The binding site on this DUF2132 domain-containing protein poses a problem of mixed chemistry. Its helices and adjoining loops set aromatic and aliphatic side chains among glutamates, histidines and an arginine, so a binder must cover nonpolar surface without stranding the polar groups it shields from water. The binder here is a 121-residue nanobody. All structures and binding outcomes are computational estimates, and none has been measured.

Target sequence: MPEFRSKDPLHGVTLERILVELVEFYGWEELARRVNVRVFQHDPTVPSGLKFLRKTPWAREKVEQLYRHMLREHPR

Starting nanobody: QVQLVESGGGSVQAGGSLRLSCAASGVTISNYGMGWFRQAPGKQREFVAAIGKSGGFTYYADSVKGRFTITRDNAKNTMYLQMDSLKPEDTAVYYCNARRVTPSGHLETYWGQGTQVTVSS

The two are predicted to dock like this:
């Protein structure tokens, strides 16, 4: 069942794009600190980080929340 | 060959200002997220500020928020850090970096060699 919210800042934004933008913005080290995810500390790549986030709902929520916070302070 | 060269460091009294520059060659910074980090002797490297590719997207460490301003000039291939109301605690070597995720999904990161900032009371 598709869900649509015109006000959702993540509408149309893939998890991959979210992770890429966060990694380019913070770097892995600072990103790992902010979301407290050990996978991001040990030779991470976008594919490996994405694989972890897809199977780890609590980590995905933290990543998405950080991205929403970032967008709220600095609109695209 | 990629180079990031910081400049503008030096010594100032507390309350003073400095403007750091990070000039890039071998890359076009419009394709990179950019940032400033600092490291005081005997301490871990600390995030200071970041700016996204488009320049409208900035973030600051709490310790510098309201005092430091990161900007970029893609036409000059240069990033800046305006540092106002400097405190002795800001004394450190300041490094710029550039970050891009490659098509293979790896983070491509380049660092400058650093510029010393010393703030005396």
């Amino acid at each position: 069942m598709p869900e649509f919210r015109s006000k959702d800042p993540l509408h149309g934004v893939t998890l991959e794009r979210i992770l890429v933008e966060l990694v380019e913005f913070y770097g892995w080290e600072e990103l790992a600190r902010r979301v407290n995810v050990r996978v991001f500390q040990h030779d991470p790549t976008v594919p490996s980080g994405l694989k972890f986030l897809r199977k780890t709902p609590w980590a995905r929520e933290k990543v998405e929340q950080l991205y929403r916070h970032m967008l709220r302070e600095h609109p695209r | 060959q990629v180079q990031l060269v910081e400049s503008g460091g030096g010594s100032v009294q507390a309350g003073g200002s400095l403007r750091l520059s990070c000039a890039a060659s071998g890359v076009t910074i419009s394709n990179y997220g950019m940032g400033w980090f600092r490291q005081a002797p005997g301490k871990q490297r600390e995030f200071v500020a970041a700016i996204g590719k488009s320049g409208g997207f900035t973030y600051y460490a709490d310790s510098v928020k309201g005092r430091f301003t990161i900007t970029r000039d893609n036409a000059k291939n240069t990033m800046y850090l305006q540092m106002d109301s400097l405190k002795p605690e800001d004394t450190a070597v300041y490094y710029c970096n550039a970050r891009r995720v490659t098509p293979s999904g790896h983070l491509e990161t380049y660092w400058g060699q650093g510029t010393q900032v010393t703030v005396s009371s």

Numbering runs sequentially along each chain and follows no antibody scheme. Each design adds mutations to the incumbent, the best nanobody so far, and they are carried forward only if the prediction improves.

## Design 1: positions 56, 57 and 100

G56→Y/F57→V/R100→K is a probable improvement in predicted binding and becomes the incumbent. In CDR2, F57 lies against target F25, M70, L71 and H74, and the smaller valine keeps all but L71. Before and after mutation, position 56 only grazes target H74, and position 100, in CDR3, target E24. These contacts do not explain the gain, and no single mutation can be credited.

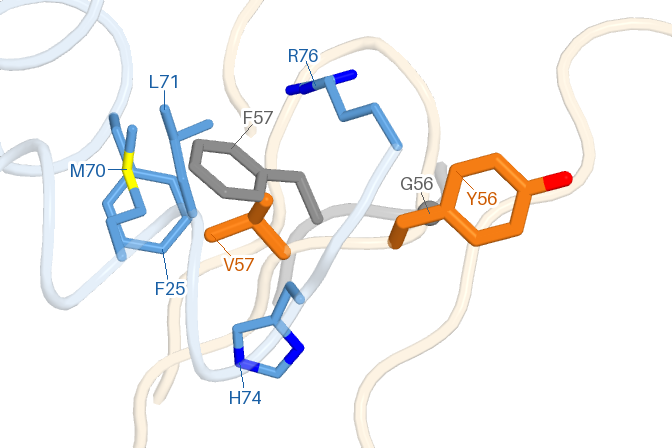
F57→V/G56→Y near target F25, M70, L71 and H74, with old side chains gray, new ones orange and target residues blue. These views use one predicted model apiece and draw its polar contacts as dashes; the text goes by what most predictions agree on, which may be fewer bonds.

## Design 2: positions 50 and 57

In silico, the affinity of A50→W/V57→K is on par with that of the incumbent, which stays. Tryptophan extends the reach of CDR2 position 50 from target F25 to E24, while K57 finds no lasting partner. The nanobody shifts, bringing its F47 onto target F25 and moving its Y59 from target Y26 and R34 to M70. Gains and losses may cancel.

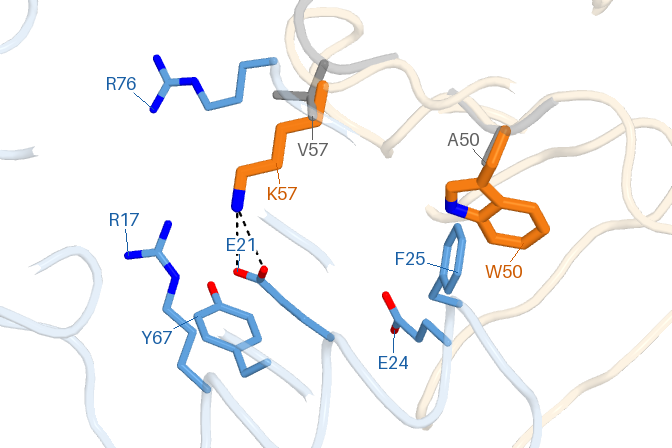
A50→W/V57→K near target E21, E24, F25 and Y67, with the old binder laid onto the new pose.

## Design 3: position 33

For G33→N, predicted affinity falls relative to the incumbent. This CDR1 glycine scarcely reaches target E24, whereas asparagine rests against it and hydrogen-bonds to its backbone. The added contacts do not explain the loss, though burying an amide may cost more than the bond returns.

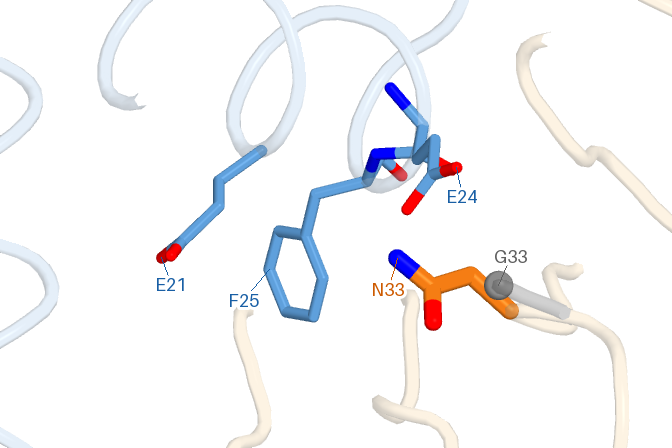
G33→N beside target E21, E24 and F25.

## Design 4: positions 59, 105 and 106

Judged against the incumbent, Y59→K/G105→D/H106→Y confers diminished binding in the model. In CDR2, lysine trades the tyrosine's hydrogen bonds to target E30 and R34 for one to the target's H69 backbone and a salt bridge with its E73. In CDR3, D105 keeps the backbone bond to target V46 but approaches the like-charged target E16. Position 106 still meets target T45, while binder V101 loses target V23. Charge repulsion is one plausible cause among several.

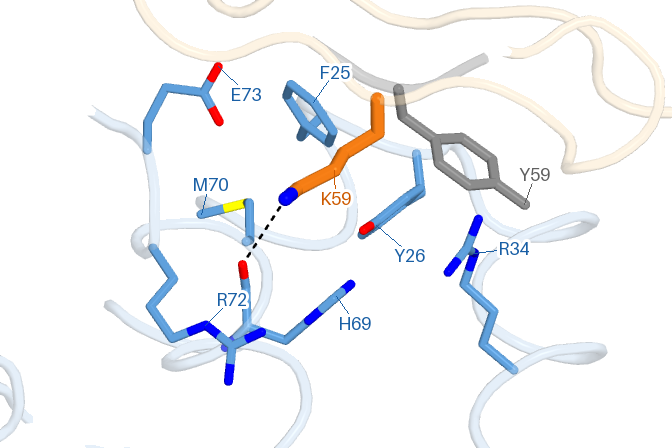
Y59→K among target F25, Y26, R34, H69, M70 and E73.

## Design 5: positions 56, 99 and 101

According to the model, Y56→F/R99→H/V101→T likely diminishes binding greatly. In the incumbent's CDR3, R99 hydrogen-bonds to the backbone of target E24 and F25, and V101 nestles among target V20, V23, E24 and V46. The variant cannot be placed reliably, so its contacts are unknown. Shortening residue 99 or making 101 polar seems a likelier cause than altering the peripheral residue 56.

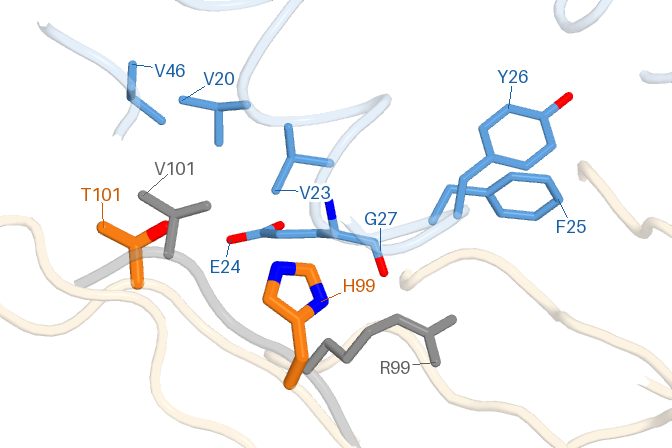
R99→H/V101→T near target V20, V23, E24 and F25, with the variant laid onto the earlier pose.

## Design 6: positions 99 and 105

Once R99→V/G105→V is introduced, the nanobody is predicted to become a far weaker binder, with no dependable binding geometry. Valine cannot supply the side-chain hydrogen bonds of R99, and at 105 its branching may hinder backbone pairing with target V46. Either could be responsible.

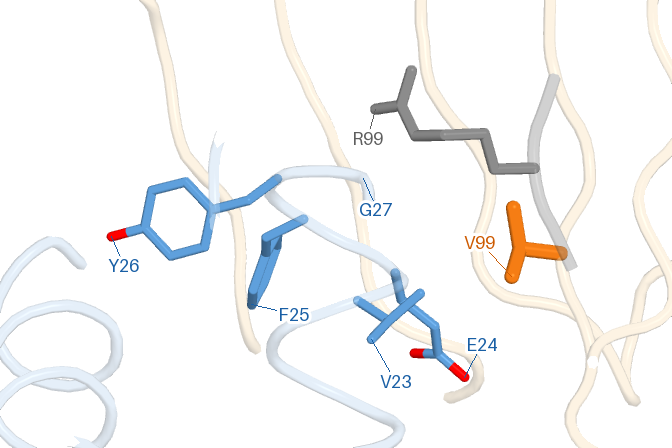
R99→V beside target E24, F25, Y26 and G27.

## Design 7: position 101

V101→R is a probable severe impairment of computed binding. No convincing complex emerges, and here a single mutation is responsible. The largely nonpolar patch of target V20, V23 and V46 apparently suits a compact valine better than a long, charged arginine, even with target E24 nearby.

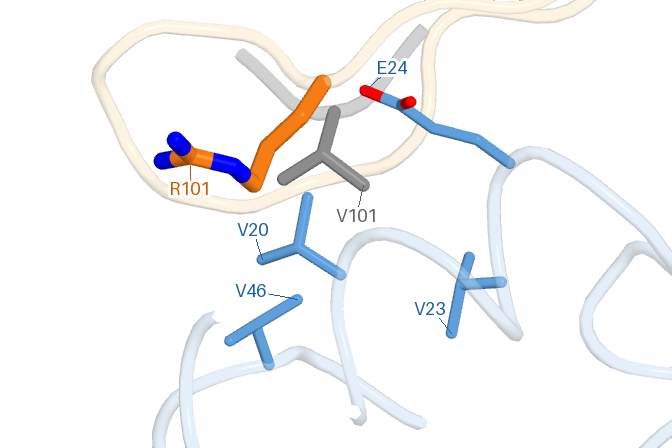
V101→R among target V20, V23, E24 and V46.

## Design 8: positions 58, 99 and 101

In silico, the affinity of T58→S/R99→K/V101→S declines relative to the incumbent. CDR2 position 58 keeps its backbone bond to target H74. K99 lies along target E24 to G27 without the arginine's hydrogen bonds, while S101 retains the backbone bond to target E24 but releases V20, V23 and V46. The lost nonpolar packing is a reasonable suspect, though it is not isolated.

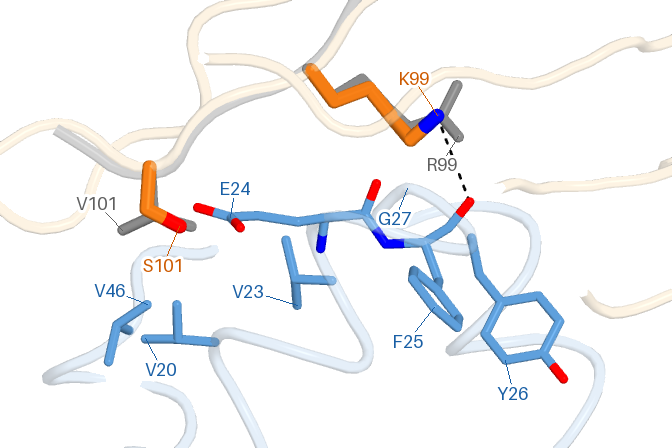
R99→K/V101→S near target V20, V23, E24, F25 and V46.

## Design 9: positions 51, 101 and 107

For I51→Y/V101→W/L107→V, predicted affinity falls steeply, and the nanobody's placement becomes uncertain. Tryptophan may overfill the space occupied by V101, and valine may fall short of target V23 and W28, which L107 reaches from CDR3. I51, in CDR2, only brushes target F25, but its replacement could also contribute.

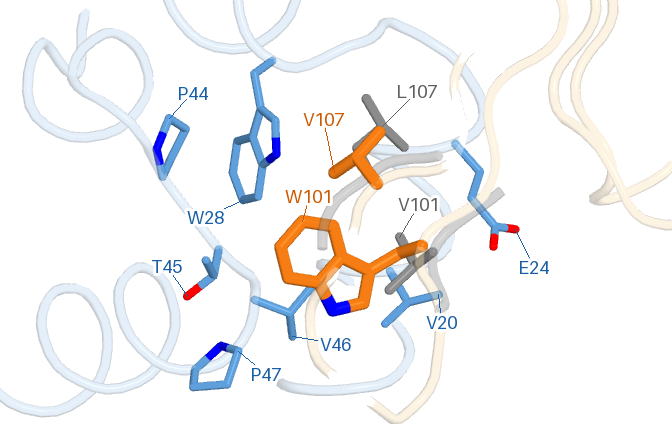
V101→W/L107→V near target V20, E24, W28 and V46, with the variant laid onto the earlier pose.

## Design 10: positions 54 and 57

Judged against the incumbent, S54→T/V57→I confers essentially no change in predicted binding and is set aside. Neither residue at CDR2 position 54 engages the target consistently. I57 keeps target F25 and H74 but loses M70, suggesting some latitude in how this patch is covered.

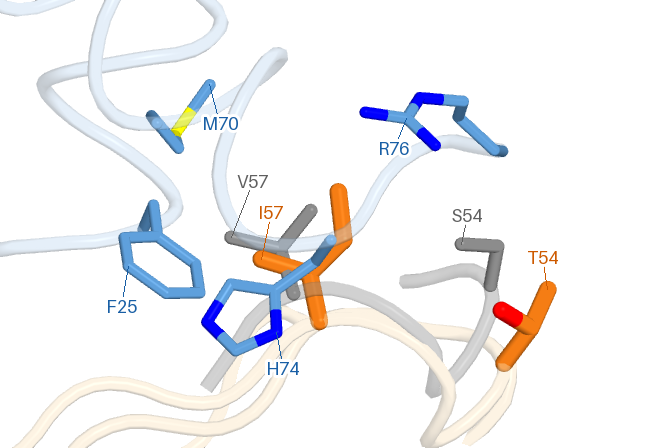
S54→T/V57→I with target F25, M70 and H74.

## Design 11: positions 51 and 105

The model indicates that I51→M/G105→V likely diminishes binding sharply, and it offers no trustworthy complex. I51 is marginal to the interface, whereas G105 pairs its backbone with that of target V46. Since design 6 shares G105→V, suspicion falls there: glycine may permit a conformation or close approach that valine resists.

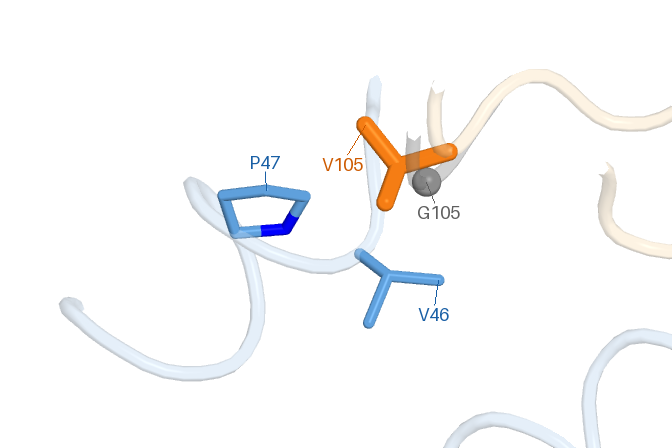
G105→V beside target V46 and P47.

## Design 12: position 104

With S104→R, the nanobody is expected to bind neither more tightly nor more weakly, and the incumbent stands. Serine and arginine both merely skim target P47, so this CDR3 side chain probably faces mostly solvent, where size and charge matter little.

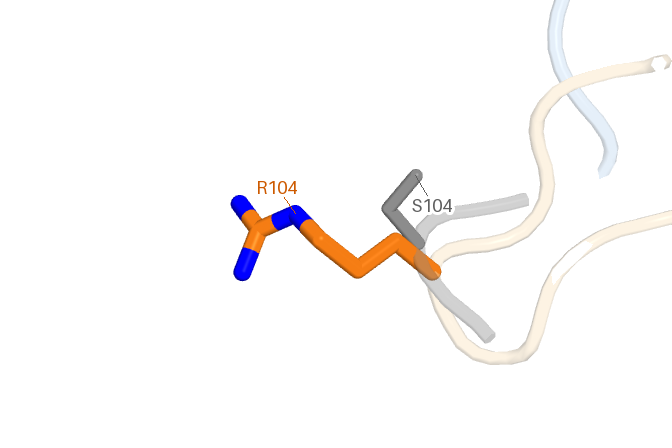
S104→R, with no target residue close enough to be drawn.

## Design 13: positions 56, 101 and 105

Y56→L/V101→P/G105→E is a probable major impairment of modelled binding, leaving the binding mode unresolved. V101 makes a backbone hydrogen bond to target E24, which proline, rigid and lacking an amide hydrogen, could disrupt. Glutamate at 105 sacrifices glycine's flexibility and may repel target E16. The share of each mutation is unknown.

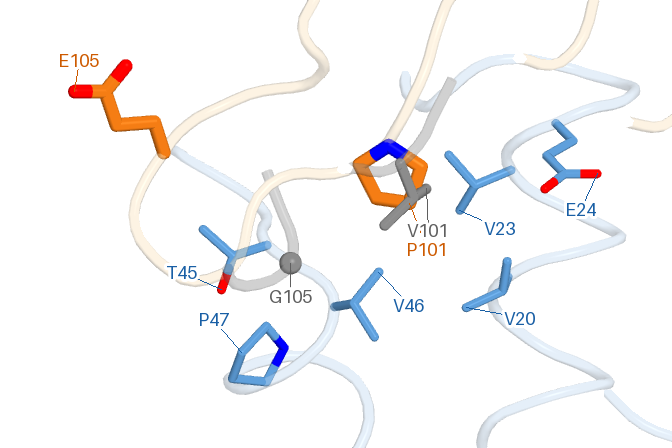
V101→P/G105→E near target V20, E24, V46 and P47.

## Design 14: positions 57 and 99

In silico, the affinity of V57→R/R99→K improves over the incumbent, and both mutations are carried forward. R57 keeps target F25 and M70 and exchanges H74 for L71, perhaps using its aliphatic stem. K99 gives up the hydrogen bonds to the target backbone but rests along E24, F25, Y26 and G27 of that chain, and binder Y59 gains target H69. Neither mutation can claim the gain alone, but lysine is evidently acceptable at 99, which strengthens the case against V101→S in design 8.

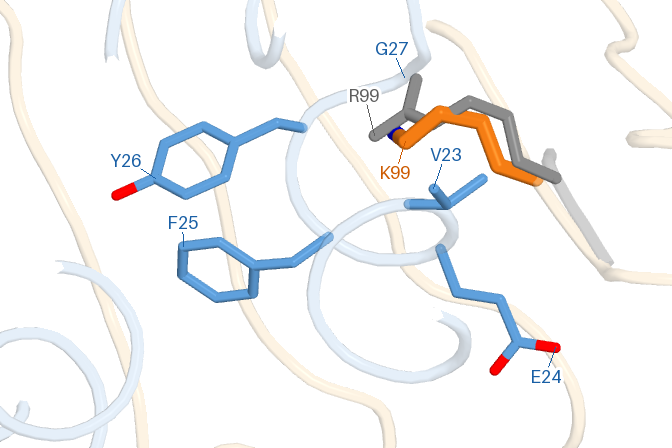
R99→K alongside target E24, F25, Y26 and G27.

## Design 15: positions 51, 56 and 104

For I51→L/Y56→F/S104→V, predicted affinity stays level, and the incumbent is retained. The three positions remain at the fringes of target F25, H74 and P47, respectively, so the new nonpolar side chains presumably bury little extra surface.

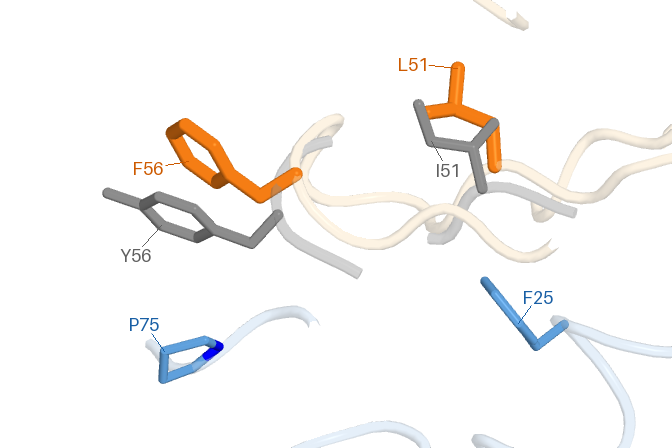
I51→L/Y56→F with target F25 and P75.

## Design 16: position 57

Compared with the incumbent, R57→P confers no appreciable change in computed binding and is not kept. Proline still covers target F25 and M70, although it loses L71. Neither positive charge nor long reach therefore seems necessary here.

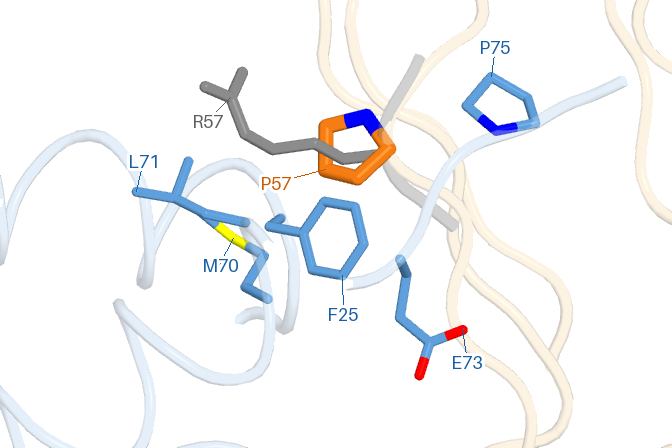
R57→P beside target F25, M70 and L71.

## Design 17: position 107

By the model's account, L107→F likely diminishes binding by a wide margin. Phenylalanine meets the same target residues as leucine, V23, G27 and W28, so the contacts leave the loss unexplained. A larger, flat ring may fit this surface poorly.

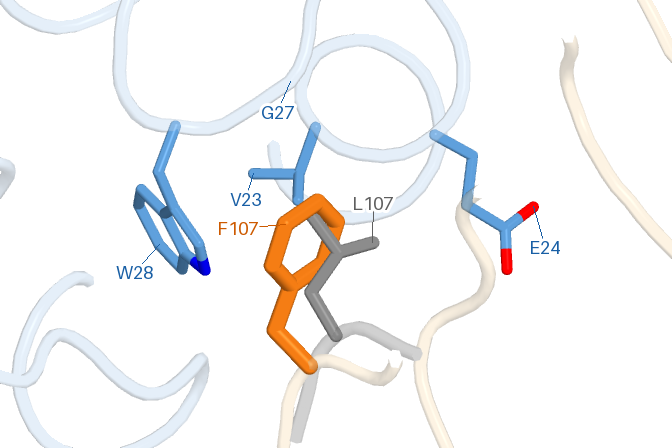
L107→F against target V23, G27 and W28.

## Design 18: positions 51 and 105

Once I51→V/G105→H is introduced, the nanobody becomes a much weaker binder in the prediction. Position 51 remains marginal. H105 hydrogen-bonds to target E16 and touches target V46 and P47, but the backbone pairing with V46 disappears, as does a salt bridge from binder K65 to target E73. The new side-chain contacts seem a poor substitute for glycine's close fit.

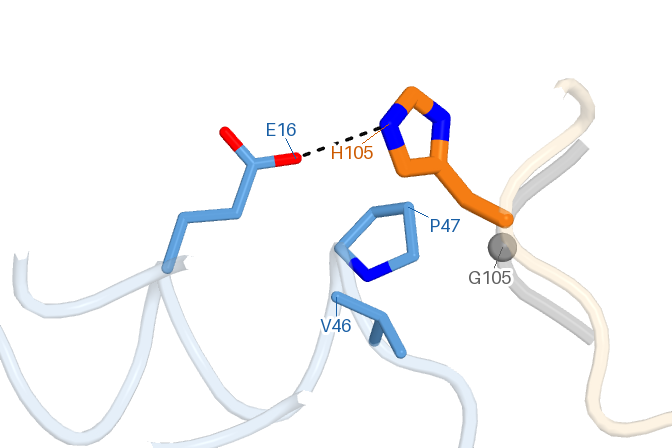
G105→H near target E16, V46 and P47.

## Design 19: position 59

Y59→E is a probable large improvement in predicted binding and becomes the incumbent. Glutamate preserves the packing against target F25, Y26 and R34, replaces the hydrogen bond to R34 with a salt bridge, and hydrogen-bonds to target Y26 and H69. A carboxylate appears to complement this cluster of donors and positive charge, as the lysine of design 4 could not. Binder Y56 also settles against target H74. The bridge from binder K65 to target E73 is lost again, suggesting that it is dispensable.

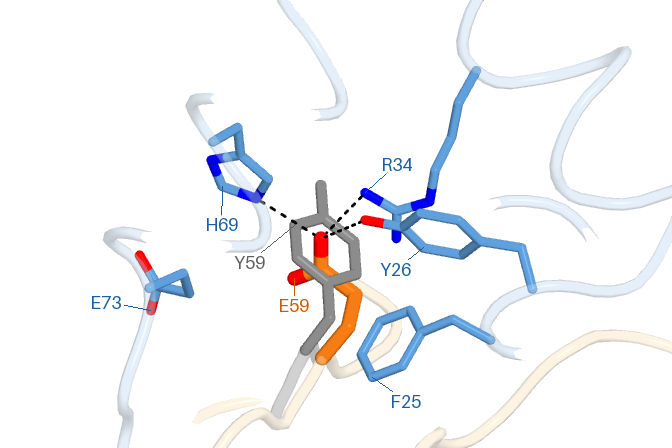
Y59→E among target F25, Y26, R34 and H69.

## What the target favors

The best design overall carries G56→Y/F57→R/Y59→E/R99→K/R100→K. It is predicted to bind far better than the starting nanobody, and its interface is modelled with confidence.

Final nanobody: QVQLVESGGGSVQAGGSLRLSCAASGVTISNYGMGWFRQAPGKQREFVAAIGKSGYRTEYADSVKGRFTITRDNAKNTMYLQMDSLKPEDTAVYYCNAKKVTPSGHLETYWGQGTQVTVSS

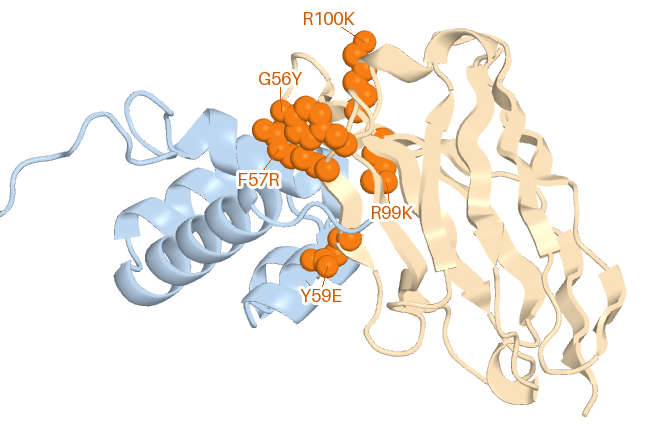
The final complex, with the target pale blue, the binder pale orange and side chains that differ from the start as orange spheres.

The predictions favor a binder that engages the target's E24 to Y26 segment with both CDR2 and CDR3. In CDR2, the clearest preference is for glutamate at 59, facing target R34, Y26 and H69. Position 57 covers target F25 and M70 and accepts varied side chains, while binder K53 forms a salt bridge with target E24 whose importance is untested. In CDR3, the favored residues are a long, basic lysine or arginine at 99, a compact nonpolar valine at 101, glycine at 105 for backbone pairing with target V46, and leucine at 107 against target V23 and W28.

The predictions argue directly against arginine at 101, phenylalanine at 107 and asparagine at 33. Evidence from combined mutations also disfavors shorter residues at 99, the other replacements tried at 101 and every side chain tried at 105. Peripheral positions 54 and 104 tolerate the changes tried but offer no apparent gain. Added contacts alone are a poor guide at this site, where the models favor preserving the close fit of CDR3 and matching the polar groups opposite CDR2.